# Substitutions in a minibinder against phosphoribosyl-ATP pyrophosphatase

The target is phosphoribosyl-ATP pyrophosphatase from Alphaproteobacteria.

Target sequence: MNEQIIKDLFTILKQRKNTNEKQSYTSLLIKNPELLAKKIGEESSELIIDFIKNNKQGAIKESADLIYHILVVWISLGINPDEIWNELSSRKLKSGIEEKKNRGVK

Starting binder sequence: SLEEYLLKKRQLAQVQEVFSNQIEFMEESVKNMPGKEKKFGKRVLQHQKDFQKQKIDEMKAEVAAAAAAAAQ

Co-folded model of the target and the binder:
């Protein structure tokens, strides 16, 4: 149910990329990869601050902002959300030790 | 209060350490990028540094205000 919200948002953002309507924020980010990268850095930094401060409402806001920009990255690269779900499912089936070895976690 | 001042001071130090480590990681990543990607990476890295500095300065102002209040 909650994953449907993300899929619905992805579909809406992808449609806004493909229309001849007025310029959207999503379209601006897709056309400017440097801006998109900068926004992801900003949102991650704000989330770090909110987490350290125990600011629940701030963390909710910044998490939503970060997820939004992640979805734009997927659209920019032609990634379908199902590819992400498959990756997460694959990690769920592996042991924690095996997962660490495969990713080189220190 | 003194407790609030000490808490904000601790939070600032934690954020500074995390941001510093993140910047070190990004610098190493950019250093290893090929030509055109390296220039792009350097601009993104510089923006991240500037943004983090702005947030640290805001937190420093909060700590200073808490210090002044605790001195009353």
């Amino acid at each position: 149910m909650n994953e449907q919200i993300i899929k619905d948002l992805f579909t809406i953002l992808k449609q806004r990329k493909n229309t001849n309507e007025k310029q959207s924020y999503t379209s601006l980010l897709i056309k400017n990869p440097e801006l998109l990268a900068k926004k992801i850095g900003e949102e991650s930094s704000e989330l770090i601050i909110d987490f350290i401060k125990n600011n629940k409402q701030g963390a909710i806001k910044e998490s939503a902002d970060l997820i939004y920009h992640i979805l734009v990255v997927w659209i920019s690269l032609g990634i379908n959300p199902d590819e992400i779900w498959n990756e997460l499912s694959s990690r769920k089936l592996k042991s924690g030790i095996e997962e660490k070895k495969n990713r080189g976690v220190k | 209060s003194l407790e609030e001042y000490l808490l904000k001071k601790r939070q600032l130090a934690q954020v500074q350490e995390v941001f510093s480590n993140q910047i070190e990681f990004m610098e190493e990543s950019v250093k290893n990028m090929p030509g055109k990607e390296k220039k792009f990476g350097k601009r993104v890295l510089q923006h991240q540094k500037d943004f983090q500095k702005q947030k640290i300065d805001e937190m420093k102002a909060e700590v200073a205000a808490a210090a002044a209040a605790a001195a009353q």

All structures and binding outcomes described here are computed predictions, not measurements.

## 1. Phe19Tyr, Arg43Phe, Glu62Arg

Against the target, this mutant is predicted to perform far worse than the starting design, which remains the reference. It has no reliable bound structure, so only the original contacts offer clues. Phe19, in binder helix 1, rests against target Ser45, Ile48 and Ile49, where an added hydroxyl may fit poorly. In helix 2, Arg43 and Glu62 form salt bridges with target Glu34 and Lys53, respectively, which neither replacement can reproduce.

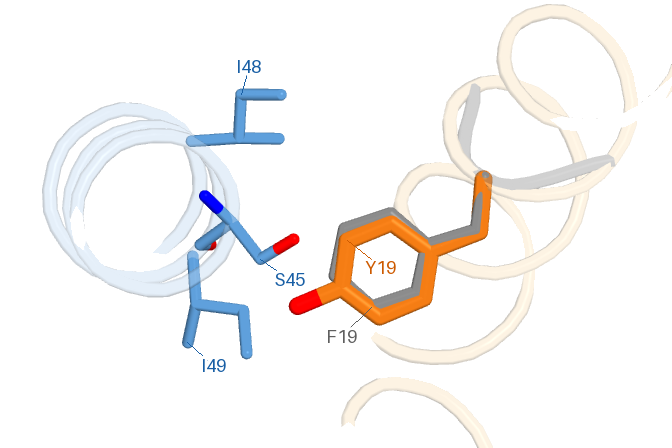
Phe19Tyr overlaid on the reference pose, with the old side chain gray, the new one orange and target Ser45, Ile48 and Ile49 blue. Dashes in these pictures mark polar contacts in a single prediction; some don't hold up in repeat predictions, and the text doesn't count them.

## 2. Gln11Asp, Gln48Ala, Phe51Met

For this mutant, predicted binding deteriorates sharply, and its placement is uncertain. In the reference, binder Gln11 touches target Ile52 and Lys53, Gln48 hydrogen-bonds to target Ser45 and the Gly41 backbone, and Phe51 covers target Glu42, Ser45 and Glu46. An alanine side chain cannot make those hydrogen bonds and methionine lacks the flat ring, but the individual costs cannot be separated.

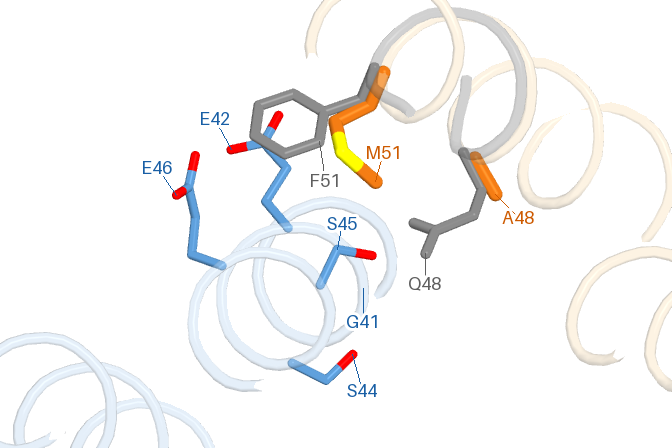
Phe51Met and Gln48Ala beside target Gly41, Glu42, Ser44, Ser45 and Glu46.

## 3. Phe19Asn, Phe51Met, Glu62Lys

Applied to the reference, these substitutions strongly disfavor modelled binding, and no dependable complex emerges. Both aromatic rings flanking target Ser45 are removed, and a small polar asparagine presumably suits target Ile48 and Ile49 poorly. Binder Lys62 would also face the like charge of target Lys53.

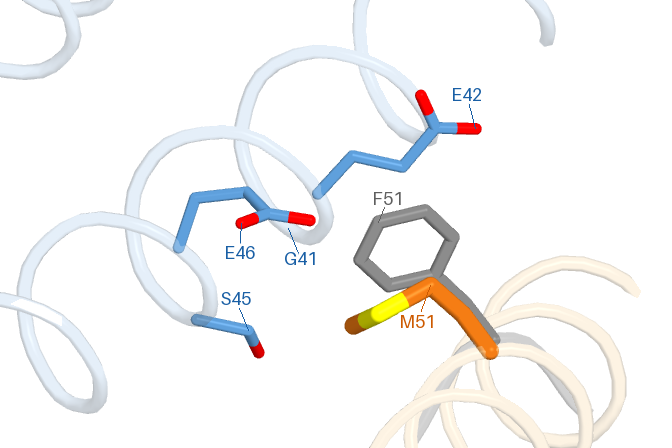
Phe51Met beside target Gly41, Glu42, Ser45 and Glu46.

## 4. Val15Ile, Arg43His, Lys55Tyr

Introducing these substitutions greatly lowers predicted affinity and leaves the new contacts undefined. Binder Val15 originally sits against target Ile49 and Ile52, where isoleucine would add bulk. Binder Lys55 lies along target Ile49 and pairs with target Glu46. Losing its charge and that of Arg43 plausibly weakens attraction to the target's glutamates.

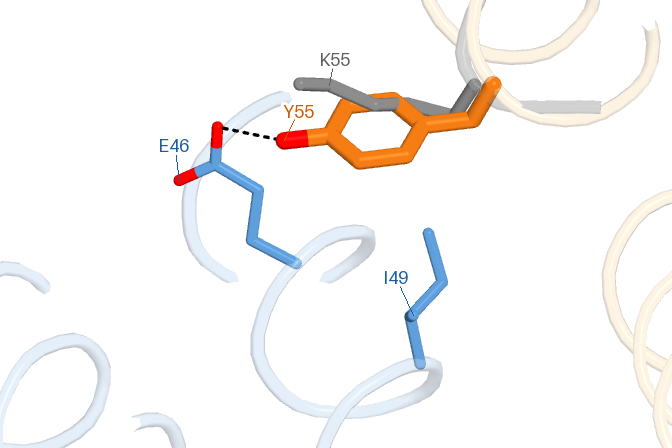
Lys55Tyr beside target Glu46 and Ile49.

## 5. Lys36Ser, Phe40Ala, Gln52Asn

The binder with these helix 2 substitutions is expected to bind more avidly than the reference, and becomes the new reference. Phe40 lay against target Pro33, Glu34 and Ala37, whereas Ala40 only grazes Glu34. The shorter Asn52 keeps the hydrogen bond to target Ser45, and position 36 makes no persistent contact before or after. The ring at position 40 appears dispensable here, but these contacts do not explain the gain.

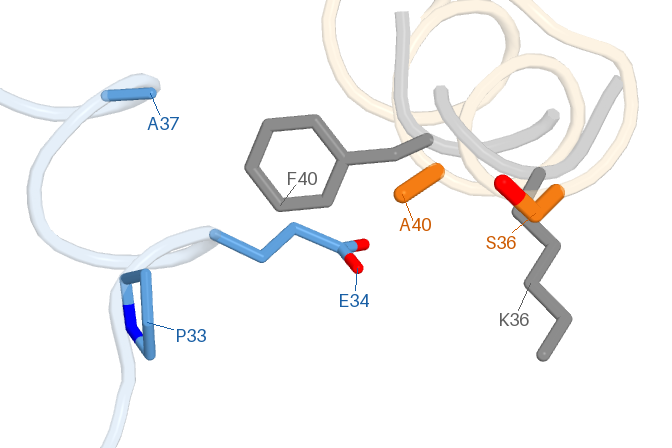
Phe40Ala and Lys36Ser, shown with target Pro33, Glu34 and Ala37.

## 6. Phe19Asn, Arg43Glu, Gln48Leu

When these substitutions are introduced, the modelled complex is far weaker, with no trustworthy arrangement. Binder Glu43 would confront target Glu34 with a like charge, and the Leu48 side chain cannot hydrogen-bond to target Gly41 or Ser45. Asn19 again removes hydrophobic cover from the target's isoleucines. Any of these could contribute.

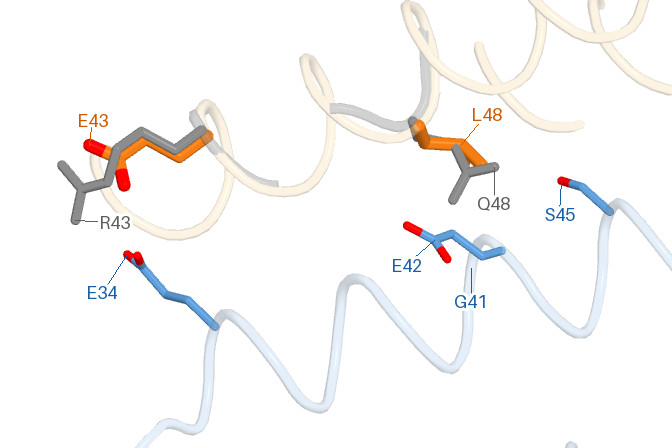
Gln48Leu and Arg43Glu beside target Glu34, Gly41, Glu42 and Ser45.

## 7. Gln11Ser, Val18Trp, His47Asp

Against the target, this form is computed to perform far worse than the reference and cannot be placed reliably. Serine is probably too short for the hydrogen bond that binder Gln11 now makes to the target Ile52 backbone, and tryptophan may crowd target Ile48, which Val18 touches. Binder His47 contacts target Lys38 and hydrogen-bonds to target Glu42, which could repel an aspartate.

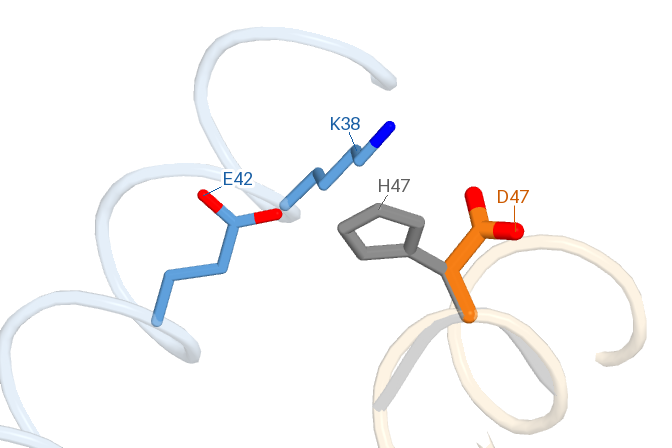
His47Asp beside target Lys38 and Glu42.

## 8. Gln11Leu, Phe51Leu, Lys55Phe

For this mutant, predicted binding deteriorates greatly, and the bound geometry is unresolved. Nonpolar residues at binder positions 11 and 55 cannot retain the hydrogen bond to target Ile52 or the salt bridge to target Glu46. Leu51 also offers less surface than the ring it replaces. The added hydrophobic groups apparently do not compensate.

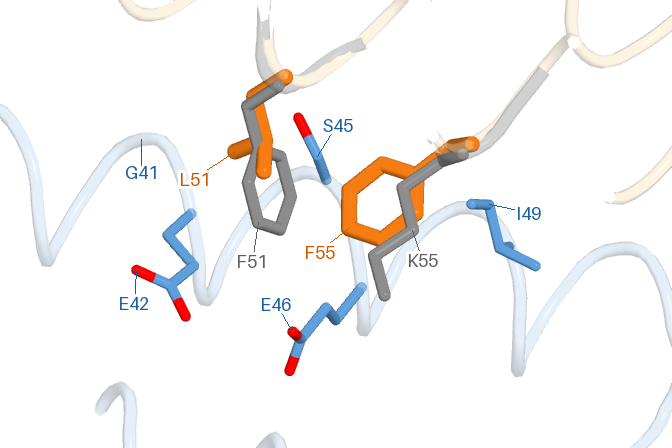
Lys55Phe and Phe51Leu beside target Gly41, Glu42, Ser45, Glu46 and Ile49.

## 9. Arg43Lys, Gln48Lys, Glu62Arg

Applied to the reference, this combination strongly disfavors predicted binding. Binder Lys43 still touches target Glu34 but loses the salt bridge despite keeping a positive charge. Lys48 retains hydrogen bonds to target Gly41 and Ser45 and also reaches Ser44. Arg62 puts positive charge beside target Lys53, and binder Met59 loses contact with target Ile49 and Lys53, suggesting that repulsion loosens this end of helix 2.

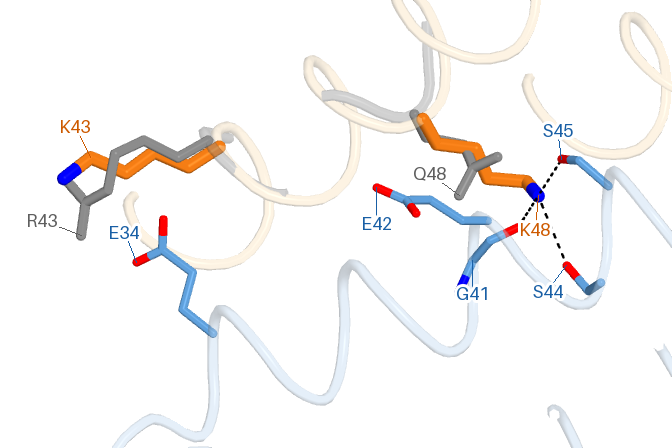
Gln48Lys and Arg43Lys beside target Glu34, Gly41, Glu42, Ser44 and Ser45.

## 10. Gln11Pro, Val44Ala, Met59Ile

Introducing these substitutions sharply lowers computed affinity. Binder Pro11 and Ile59 still touch target Lys53 but give up target Ile52 and Ile49, respectively, while Ala44 loses valine's contact with target Ala37. Reduced hydrophobic packing at both ends of the site is a likely cause, and proline may also distort helix 1.

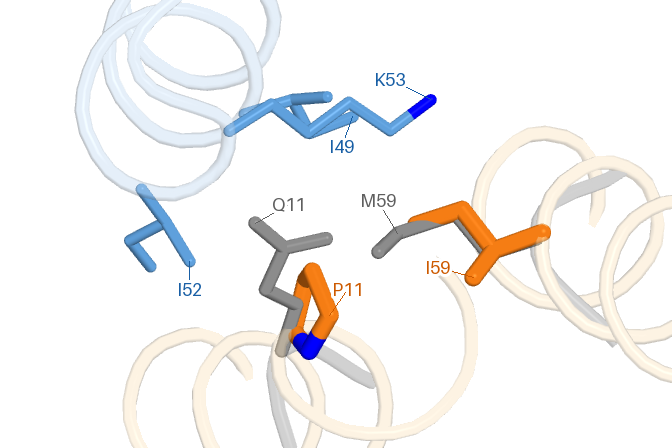
Gln11Pro and Met59Ile beside target Ile49, Ile52 and Lys53.

## 11. Phe19Leu, Ala40Asn, Glu62Asp

This mutant is expected to bind less avidly than the reference. Binder Leu19 keeps contact with target Ser45 and Ile48, but both it and Met59 lose target Ile49. Asp62 no longer pairs with target Lys53, while Asn40, like alanine, only brushes target Glu34. Reach may therefore matter at positions 19 and 62 even when hydrophobicity and charge are conserved.

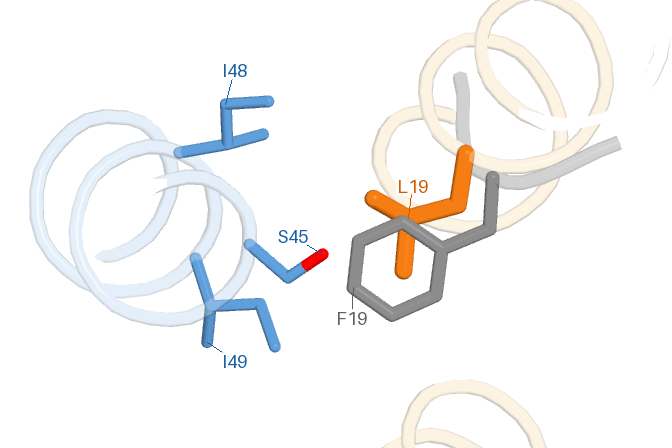
Phe19Leu beside target Ser45, Ile48 and Ile49.

## 12. Val18Ala, Phe25Ala, Lys53Ala

When these alanines are introduced into the binder, the predicted complex is tighter, and the mutant becomes the reference. Ala18 only skims target Ile48, against which valine rested. Binder positions 25 and 53 have no lasting target contact in either form, but binder Val44 gains contact with target Lys38. A small shift in seating may be responsible, although no single substitution can be credited.

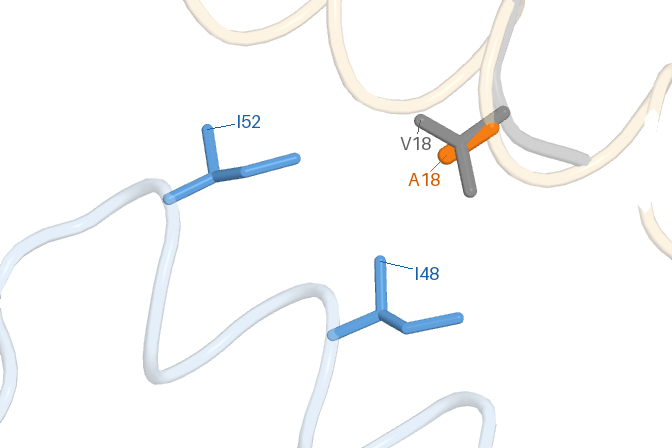
Val18Ala beside target Ile48 and Ile52.

## 13. Gln22Asp, Val44Thr, Met59Leu

Against the target, this form is predicted to perform worse than the new reference. There, Gln22 of binder helix 1 hydrogen-bonds to target Ser45, whereas Asp22 merely grazes target Ile48. Thr44, similar to valine in shape but more polar, makes only faint contact with target Glu34, Ala37 and Lys38. Leu59 retains target Lys53 but loses Ile49, as isoleucine did, suggesting that unbranched methionine spans them better.

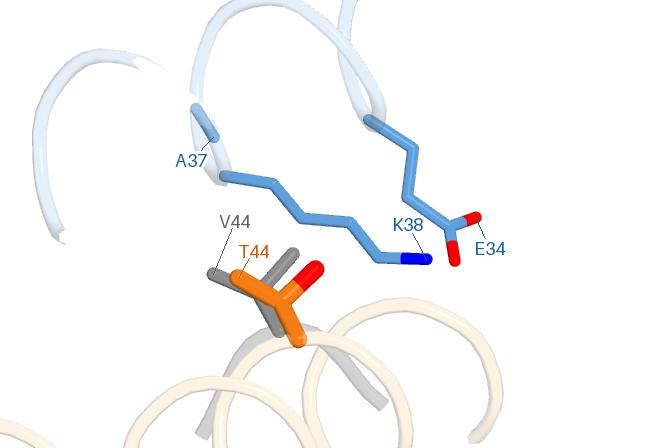
Val44Thr beside target Glu34, Ala37 and Lys38.

## 14. Gln22Asp, Ala40Ser, His47Asp

For this mutant, modelled binding deteriorates. Binder Ser40 gains a hydrogen bond to target Glu34, but Asp22 and Asp47 lose those to target Ser45 and Glu42. Although Asp47 still touches target Lys38, binder Val44 no longer does, and Arg43 loses its packing against target Glu34. The new hydrogen bond seems insufficient to offset these losses.

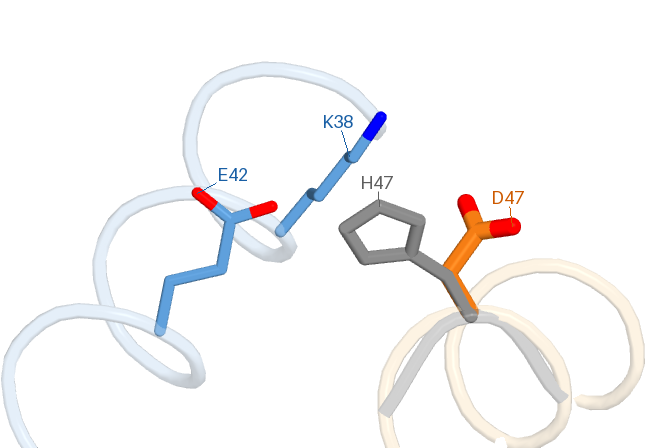
His47Asp with target Lys38 and Glu42.

## 15. Gln22Ser, Arg43Ser, Phe51Arg

Applied to the reference, these substitutions strongly disfavor computed binding. Binder Arg51 forms salt bridges with target Glu42 and Glu46, but both it and Ser22 lose target Ser45. Ser43 replaces the salt bridge to target Glu34 with a hydrogen bond, and binder Lys55 and Met59 lose packing against target Glu46 and Ile49, respectively. New charge pairs apparently cannot make up for the poorer overall fit.

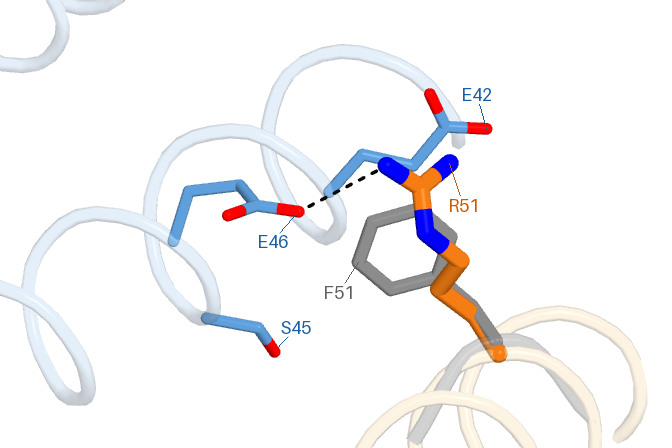
Phe51Arg beside target Glu42, Ser45 and Glu46.

## 16. Gln22Pro, Gln48His, Phe51His

Introducing these substitutions lowers predicted affinity. Binder His48 reproduces glutamine's contacts with target Gly41 and Ser45. His51 stays against target Glu42 and Glu46 and hydrogen-bonds to the latter, but neither it nor Pro22 engages target Ser45. Reduced contact around that serine, or proline strain in helix 1, may account for the decline.

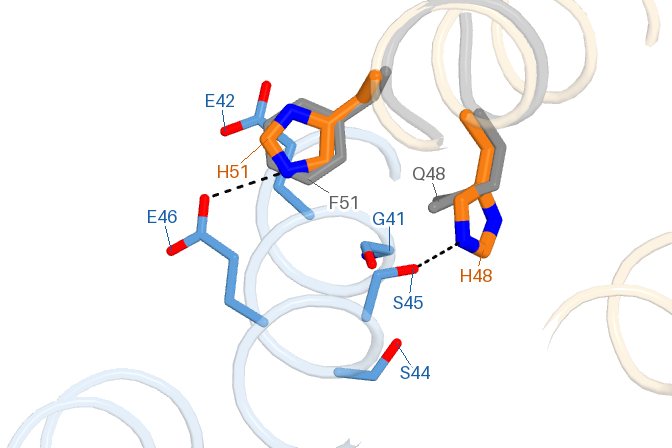
Gln48His and Phe51His beside target Gly41, Glu42, Ser44, Ser45 and Glu46.

## Final design and target preferences

The best design is mutant 12, carrying Val18Ala, Phe25Ala, Lys36Ser, Phe40Ala, Gln52Asn and Lys53Ala. It is predicted to bind far better than the starting design, through a confidently modelled interface.

Final binder sequence: SLEEYLLKKRQLAQVQEAFSNQIEAMEESVKNMPGSEKKAGKRVLQHQKDFNAQKIDEMKAEVAAAAAAAAQ

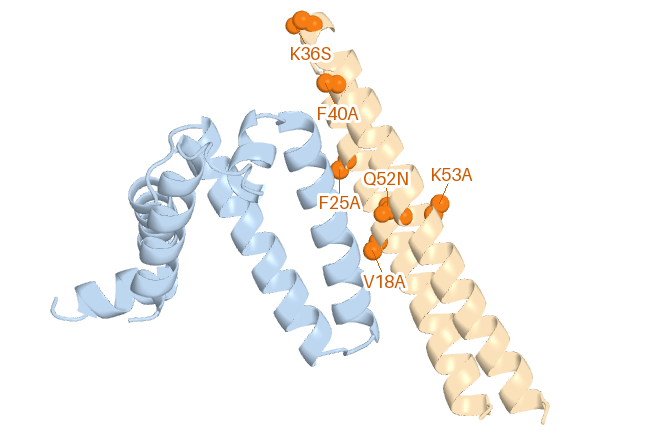
The final complex, with the target pale blue, the binder pale orange and side chains that differ from the start as orange spheres.

Because substitutions were made in groups, preferences at single positions are inferences. The predictions favor hydrophobic cover over target Ile48, Ile49 and Ile52, supplied by binder Val15, Phe19 and Met59 and bordered by Gln11 and Gln14. Around target Ser45, they favor the ring of binder Phe51 and the hydrogen-bonding amides of Gln22, Gln48 and Asn52, with binder His47 bonding to target Glu42 and Lys55 lying along target Glu46 and Ile49. Toward the ends of the site, they favor nonpolar binder Val44 against target Ala37 and Lys38, and long, complementary charges: binder Arg43 for target Glu34 and binder Glu62 for target Lys53.

The predicted gains come with smaller side chains at binder positions 18, 25, 36, 40, 52 and 53, with the central contacts preserved. The predictions argue against combinations that replace the central phenylalanines, reverse or shorten the charged side chains at the ends, put aspartate at binder position 22 or 47, or introduce proline into helix 1.